Q: The target is a DUF2141 domain-containing protein from Caulobacteraceae.

Target sequence: MLFLAAALLLLTTQAAPADSSVVVTFETGARTGSVMVALYDSEAAYNGGPAVARLAVPADGPVVARFDHLPAGDYAVKAFHDVNGDGRMNANPFGIPIEPYAFSNNAVGNMGPARWAAARFPVSGQTAQTISIR

Starting nanobody, numbered sequentially: QVQLVESGGGLVQAGGSLRLSCAASGYISSIAVMGWYRQAPGKERELVAGINLIFDFTYYADSVKGRFTISRDNAKNTVYLQMNSLKPEDTAVYYCAARSLRSSRYAYWGQGTQVTVSS

Folding the sequences together gives this model.
């Protein structure tokens, strides 16, 4: 599933100026499928709400996700590598390989996703993240 | 390096309920999946329910779907199996299992807890 910035009309909000950007570079193990990337702009969103943006980046070349036109603030990234391209997240979790996943700051969780406090990073202007997802 | 301790098993009449707990300790930051297997005498161990701890996806065997619920308590590093409408066919030793990101071949297992459902 691909979310493109083709919907400029859908991105107009009356919040602070949206002139910041995030560039996320993923270091993958496999070169098949796509890295599915979700960007969150608050702790509530990160903990079960909607992502502010999503991208799917093919893994057969440089794996770089760009998020432009963001208000300054705190953000966090969740990602998983859909190695087989099947998009299946609800299959028997013991019967198939666990697809690689990662969070911003290379944060780790404790029997769960990394906590917002560990994954969040400030965004003002152009901000970069490098995330290992193997 | 990961320890799993089950509790909550016992004897119950058909139609009754039990709640199993599995507390994880040790090097648990690597754990991505937890779940419950069961093994009745003379039968192979079978997966009953599972949860992906990263994305909260759940799985249930057809024989227990609608009757059993897997859940987790983030603060206690514990996964639960709520078993309702129990049948004699549910009688088995129930094992907690955990799986790390690294490989499907390296599952951690608890000691097992007996569940006996009398008719």
């Amino acid at each position: 599933m691909l979310f493109l910035a083709a919907a400029l009309l859908l991105l107009t909000t009356q919040a602070a100026p949206a002139d910041s950007s995030v560039v996320v570079t993923f270091e993958t193990g496999a070169r098949t499928g796509s890295v599915m990337v979700a960007l969150y702009d608050s702790e509530a969103a990160y903990n079960g709400g909607p992502a502010v943006a999503r991208l799917a980046v093919p893994a057969d070349g440089p794996v770089v996700a760009r998020f432009d036109h963001l208000p300054a603030g705190d953000y966090a990234v969740k990602a998983f590598h859909d190695v087989n391209g099947d998009g299946r997240m609800n299959a028997n979790p013991f019967g198939i390989p666990i697809e690689p996943y990662a969070f911003s700051n290379n944060a780790v969780g404790n029997m769960g996703p990394a906590r917002w406090a560990a994954a969040r990073f400030p965004v003002s202007g152009q901000t970069a993240q490098t995330i290992s997802i193997r | 390096q990961v320890q799993l301790v089950e509790s909550g098993g016992g004897l119950v009449q058909a139609g009754g309920s039990l709640r199993l707990s599995c507390a994880a300790s040790g090097y648990i930051s690597s754990i991505a999946v937890m779940g419950w297997y069961r093994q009745a005498p003379g039968k192979e161990r079978e997966l009953v329910a599972g949860i992906n701890l990263i994305f909260d996806f759940t799985y249930y065997a057809d024989s227990v779907k609608g009757r059993f619920t897997i859940s987790r308590d983030n603060a206690k590093n514990t996964v639960y199996l709520q078993m309702n409408s129990l049948k004699p066919e549910d009688t088995a030793v129930y094992y907690c299992a955990a799986r790390s990101l690294r490989s499907s071949r390296y599952a951690y297992w608890g000691q097992g807890t007996q569940v006996t459902v009398s008719s």

A: All structures and binding outcomes here come from computed predictions, not measurements.

Q: The first round combines G35N, G50R and I54V. Gly35 in CDR1 and Gly50 in CDR2 graze target Phe94, Gly50 also grazes Pro93, and Ile54 in CDR2 rests against target Tyr101 and Gly112. Does predicted binding go down?

A: Yes, it goes down, and the mutations are dropped. The complex has no reliable placement. Larger side chains at the glycines might crowd the target loop, but no single mutation can be blamed.

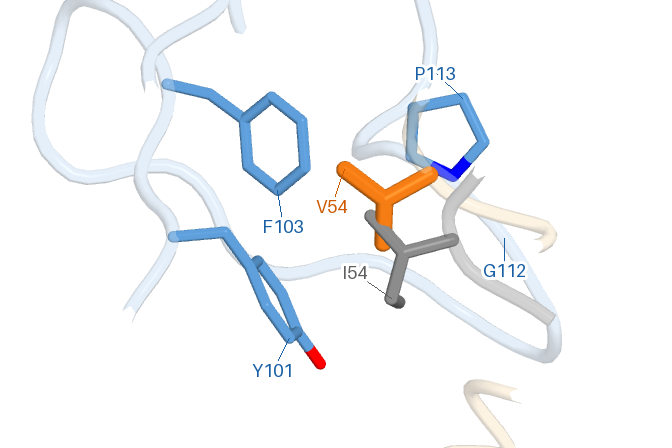
I54V is shown near target Tyr101, Phe103, Gly112 and Pro113, with the old side chain gray, the new one orange and target residues blue. Only one of the repeated predictions is pictured each time, with dashes for its possible hydrogen bonds; a bond that most other predictions lack is treated as absent in the text.

Q: In CDR2, Phe57 lies against target Met89 and Asn90. Determine whether predicted binding rises after F57R.

A: Yes, it rises, and this variant becomes the parent sequence. Arg57 makes no lasting contact, while binder Arg102 gains a hydrogen bond to the backbone of target Arg134 and binder Tyr59 leaves target Asn92. The benefit may be indirect.

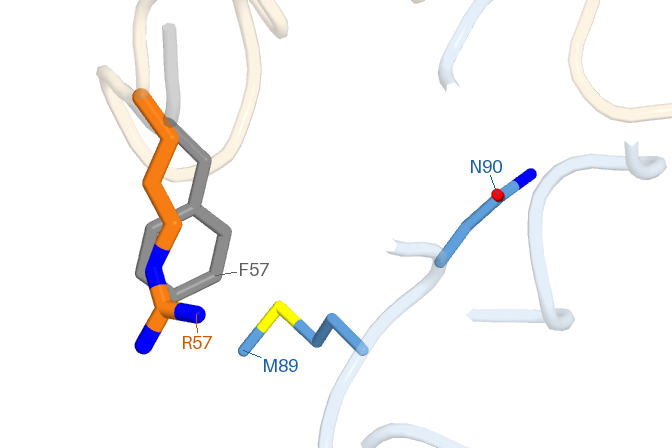
F57R is shown with target Met89 and Asn90.

Q: Val33 in CDR1 contacts target Pro93, Phe94 and Ile98, and Ile54 meets target Tyr101 and Gly112. Is the V33I, I54F variant a poorer predicted binder than the parent sequence?

A: Yes, much poorer, so neither mutation stays. Its placement is uncertain. Both add bulk where side chains already meet the target, so either could overfill its space.

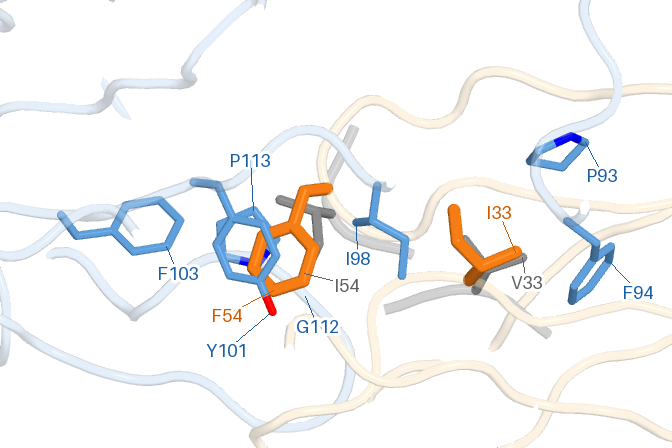
V33I and I54F are shown with target Pro93, Phe94, Ile98 and Tyr101.

Q: Met34 in CDR1 starts out against target Met111. If the M34W variant were made, would it be expected to lose grip?

A: Yes, its predicted grip loosens greatly, and it is discarded. No dependable complex emerges. This position usually points into the nanobody core, so tryptophan may distort the loop beside target Met111.

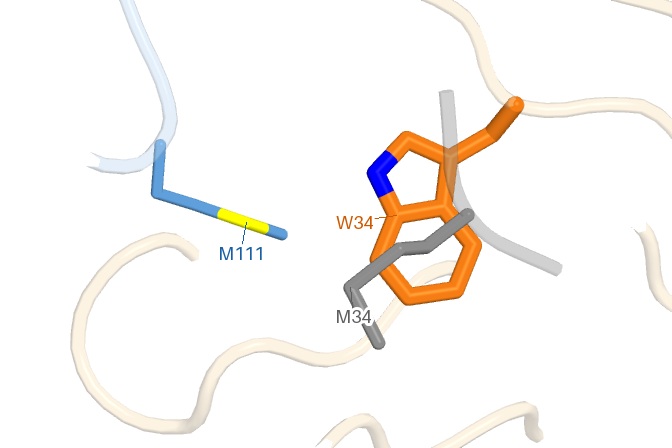
M34W is shown with target Met111.

Q: Ile31 in CDR1 also leans on target Met111. After I31K, does modelled binding go down?

A: Yes, sharply, so Ile31 remains. The variant finds no convincing position on the target. A charged lysine is probably a poor substitute for a nonpolar side chain beside methionine.

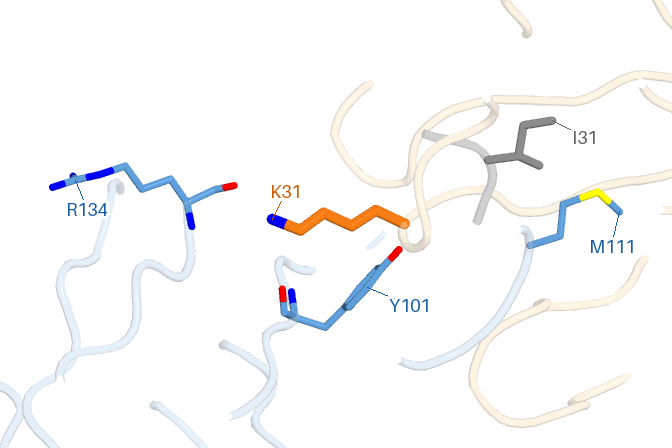
I31K, laid onto the parent's pose, is shown with target Tyr101, Met111 and Arg134.

Q: Gly35 brushes target Phe94, Ile54 meets target Tyr101 and Gly112, and Leu101 in CDR3 contacts target Ile98, Pro100 and Tyr101. Determine whether predicted binding rises after G35R, I54F and L101I.

A: No, it falls steeply, and all are rejected. The binding geometry is unresolved. Arginine and phenylalanine add bulk, and isoleucine shifts a branch toward the backbone, so any could spoil the fit.

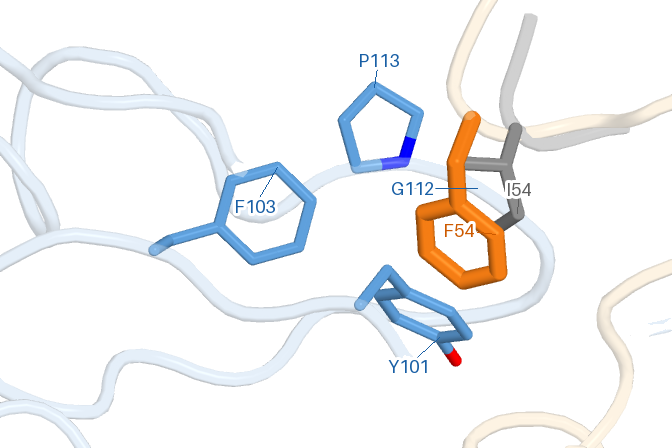
I54F is shown with target Tyr101, Phe103, Gly112 and Pro113.

Q: Leu53 in CDR2 touches target Met111. In CDR3, Arg99 lies against target Phe94 and hydrogen-bonds to its backbone, while Arg102 bonds to the backbone of target Arg134. Is the L53I, R99L, R102S variant a poorer predicted binder than the parent sequence?

A: Yes, a poorer binder, and it is set aside. No trustworthy arrangement appears. Losing the arginines' long hydrogen-bonding side chains could matter, although the reshaped position 53 may contribute.

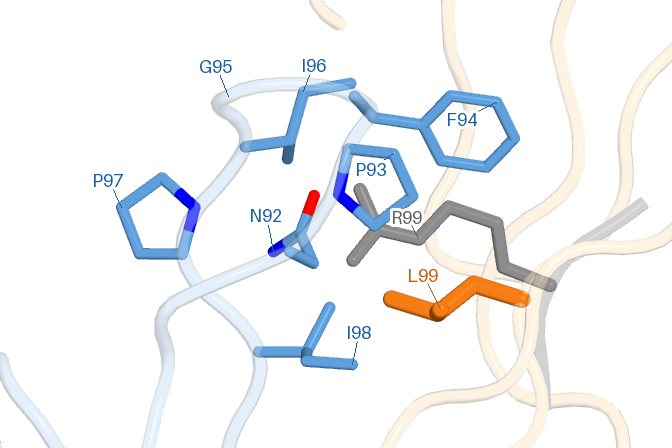
R99L is shown with the target loop from Asn92 to Ile98.

Q: Met34 contacts target Met111, while Ser104 in CDR3 has no consistent partner. Would a variant with M34W and S104N be expected to lose grip?

A: Yes, its predicted grip is much looser, so the parent sequence stands. Its placement is again unreliable. M34W alone gives a similar result, so tryptophan is the likely cause, and S104N offers no rescue.

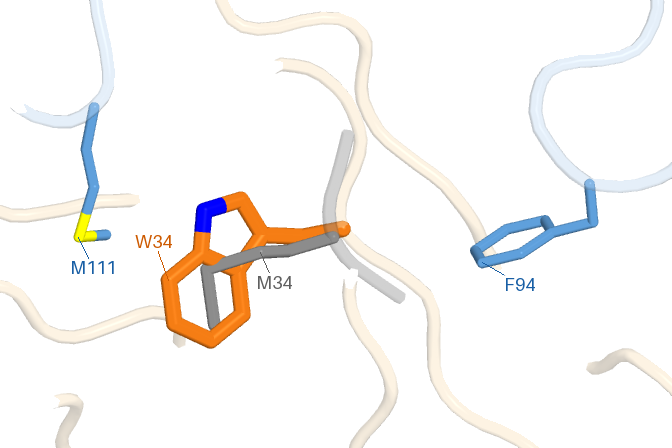
M34W, laid onto the parent's pose, is shown with target Phe94 and Met111.

Q: Gly35 has only a glancing contact with target Phe94. After G35P, does computed binding go down?

A: No, it stays about level, and the mutation is not kept. Pro35 grazes target Ile96, binder Val33 leaves target Phe94, and binder Arg102 loses its bond to target Arg134. Glycine therefore seems dispensable here, as does that bond.

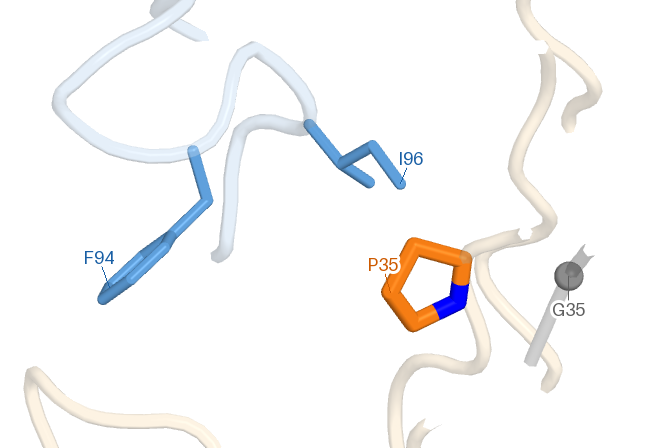
G35P is shown with target Phe94 and Ile96.

Q: Leu53 rests on target Met111, Ser100 in CDR3 skims target Ile98, and Arg102 bonds to the backbone of target Arg134. Determine whether predicted binding rises after L53F, S100D and R102Q.

A: No, it falls a long way, and none is retained. The modelled complex is too uncertain to read. A ring crowding target Met111 or a charge beside target Ile98 could be responsible, but the effects cannot be separated.

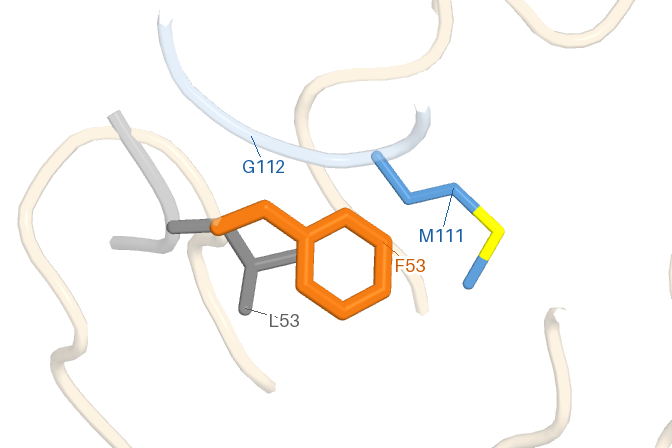
L53F is shown with target Met111 and Gly112.

Q: Ala32 in CDR1 touches target Tyr101, Leu53 touches target Met111, and Ala97 in CDR3 touches target Phe94. Is the A32I, L53N, A97L variant a poorer predicted binder than the parent sequence?

A: Yes, far poorer, and it is dropped. It adopts no clear binding position. The alanine sites may lack room for branched side chains, and asparagine may suit target Met111 less well than leucine does.

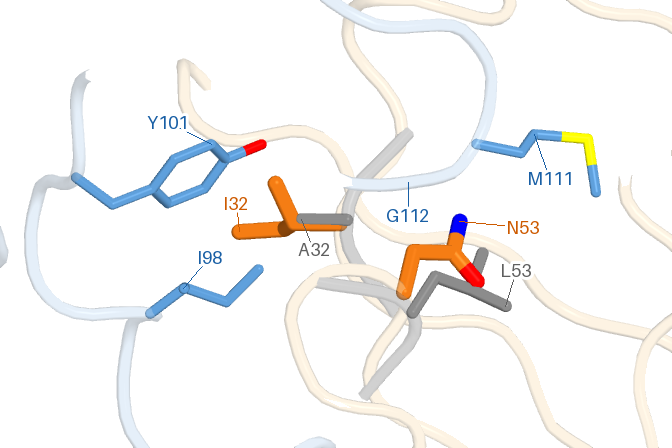
A32I and L53N, laid onto the parent's pose, are shown with target Ile98, Tyr101, Met111 and Gly112.

Q: Gly35 grazes target Phe94, and Tyr59 in CDR2 lies on target Pro93. If G35N and Y59E were made together, would the nanobody be expected to lose grip?

A: No, its predicted grip tightens greatly, making this the parent sequence. Asn35 hydrogen-bonds to the backbone of target Pro93, and Glu59 lies against Pro93 and Phe94. Binder Asn52 and Phe55 gain contact with target Ala91, with Asn52 also bonding to its backbone. Binder Val33, Tyr37 and Arg99 leave target Phe94.

The loop seems to settle differently, trading packing for backbone hydrogen bonds, though neither mutation can take sole credit. In hindsight, G35N alone is unlikely to explain the first round's loss.

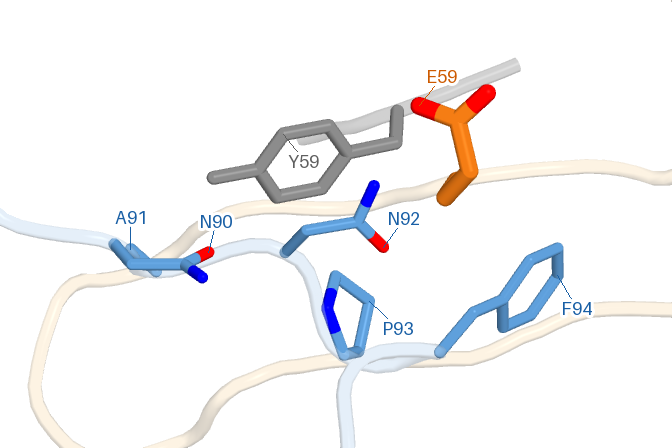
Y59E is shown with the target loop from Asn90 to Phe94.

Q: Ser29 in CDR1 lightly touches target Val108, Gly109 and Asn110. After S29N, does predicted binding go down?

A: No, it stays roughly level, and Ser29 is kept. Asn29 brushes the same target residues plus Met111. Such light contact suggests an edge position where either small polar side chain serves.

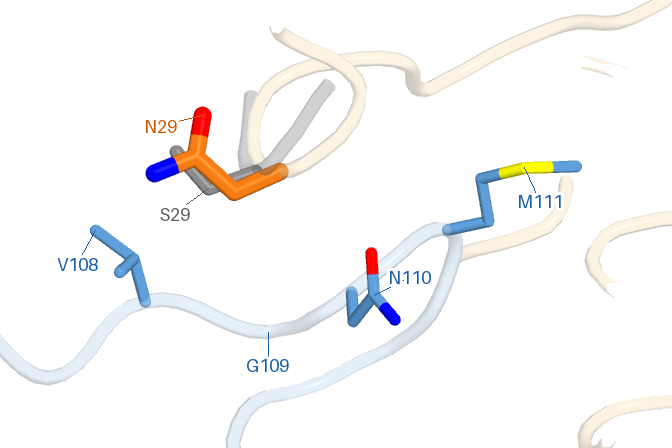
S29N is shown with target Val108, Gly109, Asn110 and Met111.

Q: Ile54 still sits against target Tyr101 and Gly112. Determine whether predicted binding rises after I54V alone.

A: No, it stays essentially flat, so Ile54 remains. Val54 keeps target Tyr101 but no longer rests on Gly112, suggesting that this contact is expendable. That makes G50R the leading suspect in the first round, although the parent sequence has since changed.

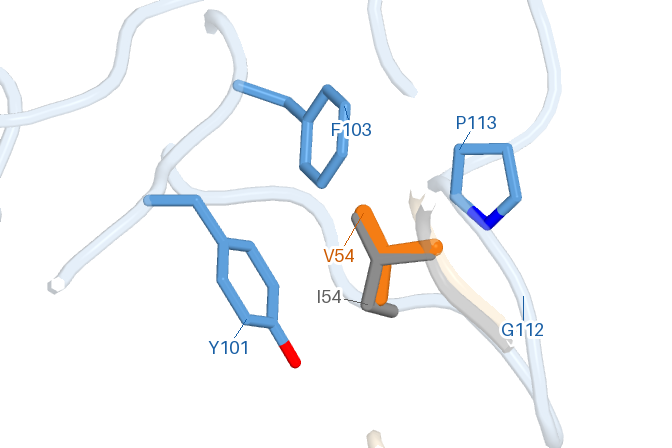
I54V is shown with target Tyr101, Phe103, Gly112 and Pro113.

Q: Ile28 in CDR1 contacts target Asn110 and Met111, Ile51 in CDR2 grazes target Pro93, and Ala107 in CDR3 has no stable contact. Is the I28T, I51L, A107P variant a poorer predicted binder than the parent sequence?

A: No, it is a better binder and becomes the parent sequence. Thr28 hydrogen-bonds to target Asn110 while staying against Met111. Leu51 still only grazes target Pro93, and Pro107 has no regular partner. Threonine's hydroxyl and methyl groups plausibly suit its polar and nonpolar neighbors, but its contribution is not isolated.

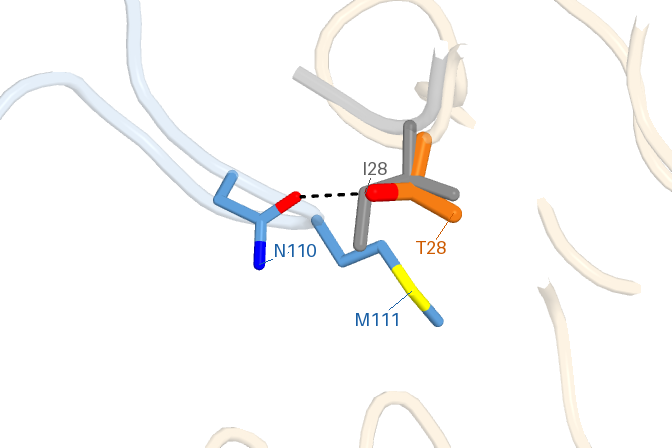
I28T is shown with target Asn110 and Met111.

Q: With Ile54 against target Tyr101 and Gly112, would I54F alone be expected to loosen the grip?

A: Yes, the predicted grip loosens greatly, and the mutation is rejected. Phe54 keeps those contacts and reaches target Phe103 and Pro113. However, binder Ala32 loses target Tyr101, and binder Leu101 loses target Ile98 and Pro100. The ring appears to wedge its neighbors away, which may also explain the earlier combinations containing it.

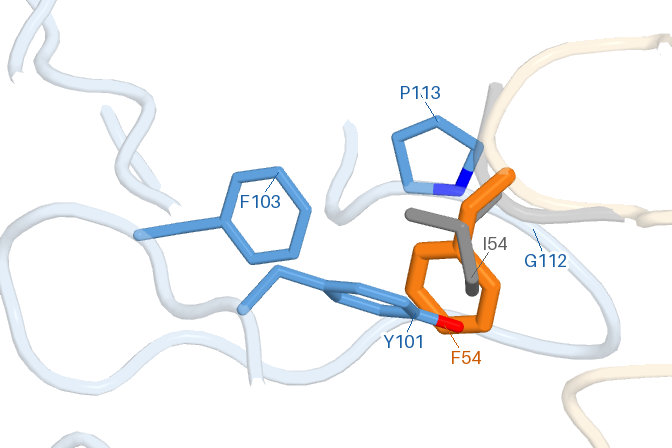
I54F is shown with target Tyr101, Phe103, Gly112 and Pro113.

Q: Which design comes out best overall?

A: The one carrying I28T, G35N, I51L, F57R, Y59E and A107P. It has a confidently modelled interface and is predicted to bind far better than the start.

Final sequence: QVQLVESGGGLVQAGGSLRLSCAASGYTSSIAVMNWYRQAPGKERELVAGLNLIFDRTEYADSVKGRFTISRDNAKNTVYLQMNSLKPEDTAVYYCAARSLRSSRYPYWGQGTQVTVSS

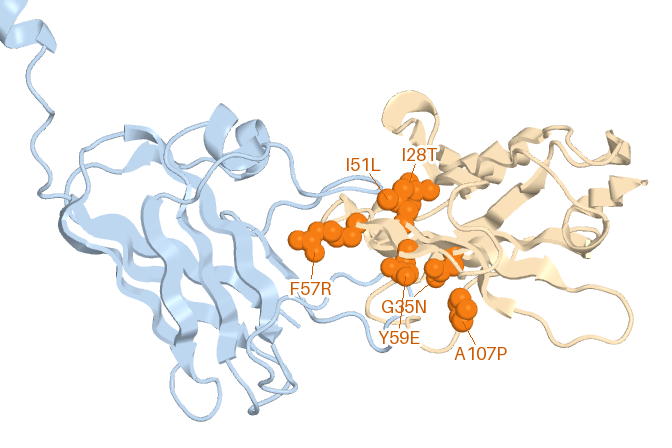
The final complex is shown with the target pale blue, the binder pale orange and the mutated side chains as orange spheres.

Q: What does this target want from a binder?

A: The predictions favor a close fit to a surface made mostly of loops. Target Met111 sits among binder Ala24, Thr28, Ile31 and Leu53, which supply nonpolar contact. Binder Arg72 hydrogen-bonds to its backbone, while Thr28 and Asn77 bond to target Asn110.

Around target Ile98, Pro100 and the strand residue Tyr101, modest nonpolar side chains are favored: binder Ala32, Val33, Leu101 and isoleucine or valine at 54.

Along the target loop from Ala91 to Gly95, the predictions favor side chains that donate hydrogen bonds to backbone, namely binder Asn35, Asn52 and Arg99. Binder Leu47, Phe55 and Glu59 add packing, and arginine is preferred over phenylalanine at 57.

The clearest things to avoid are lysine at binder position 31, tryptophan at 34 and phenylalanine at 54. Extra bulk at 32, 33, 50, 53 or 97 is also suspect, though it appears only in combinations. A larger side chain can touch more of this target and still weaken predicted binding.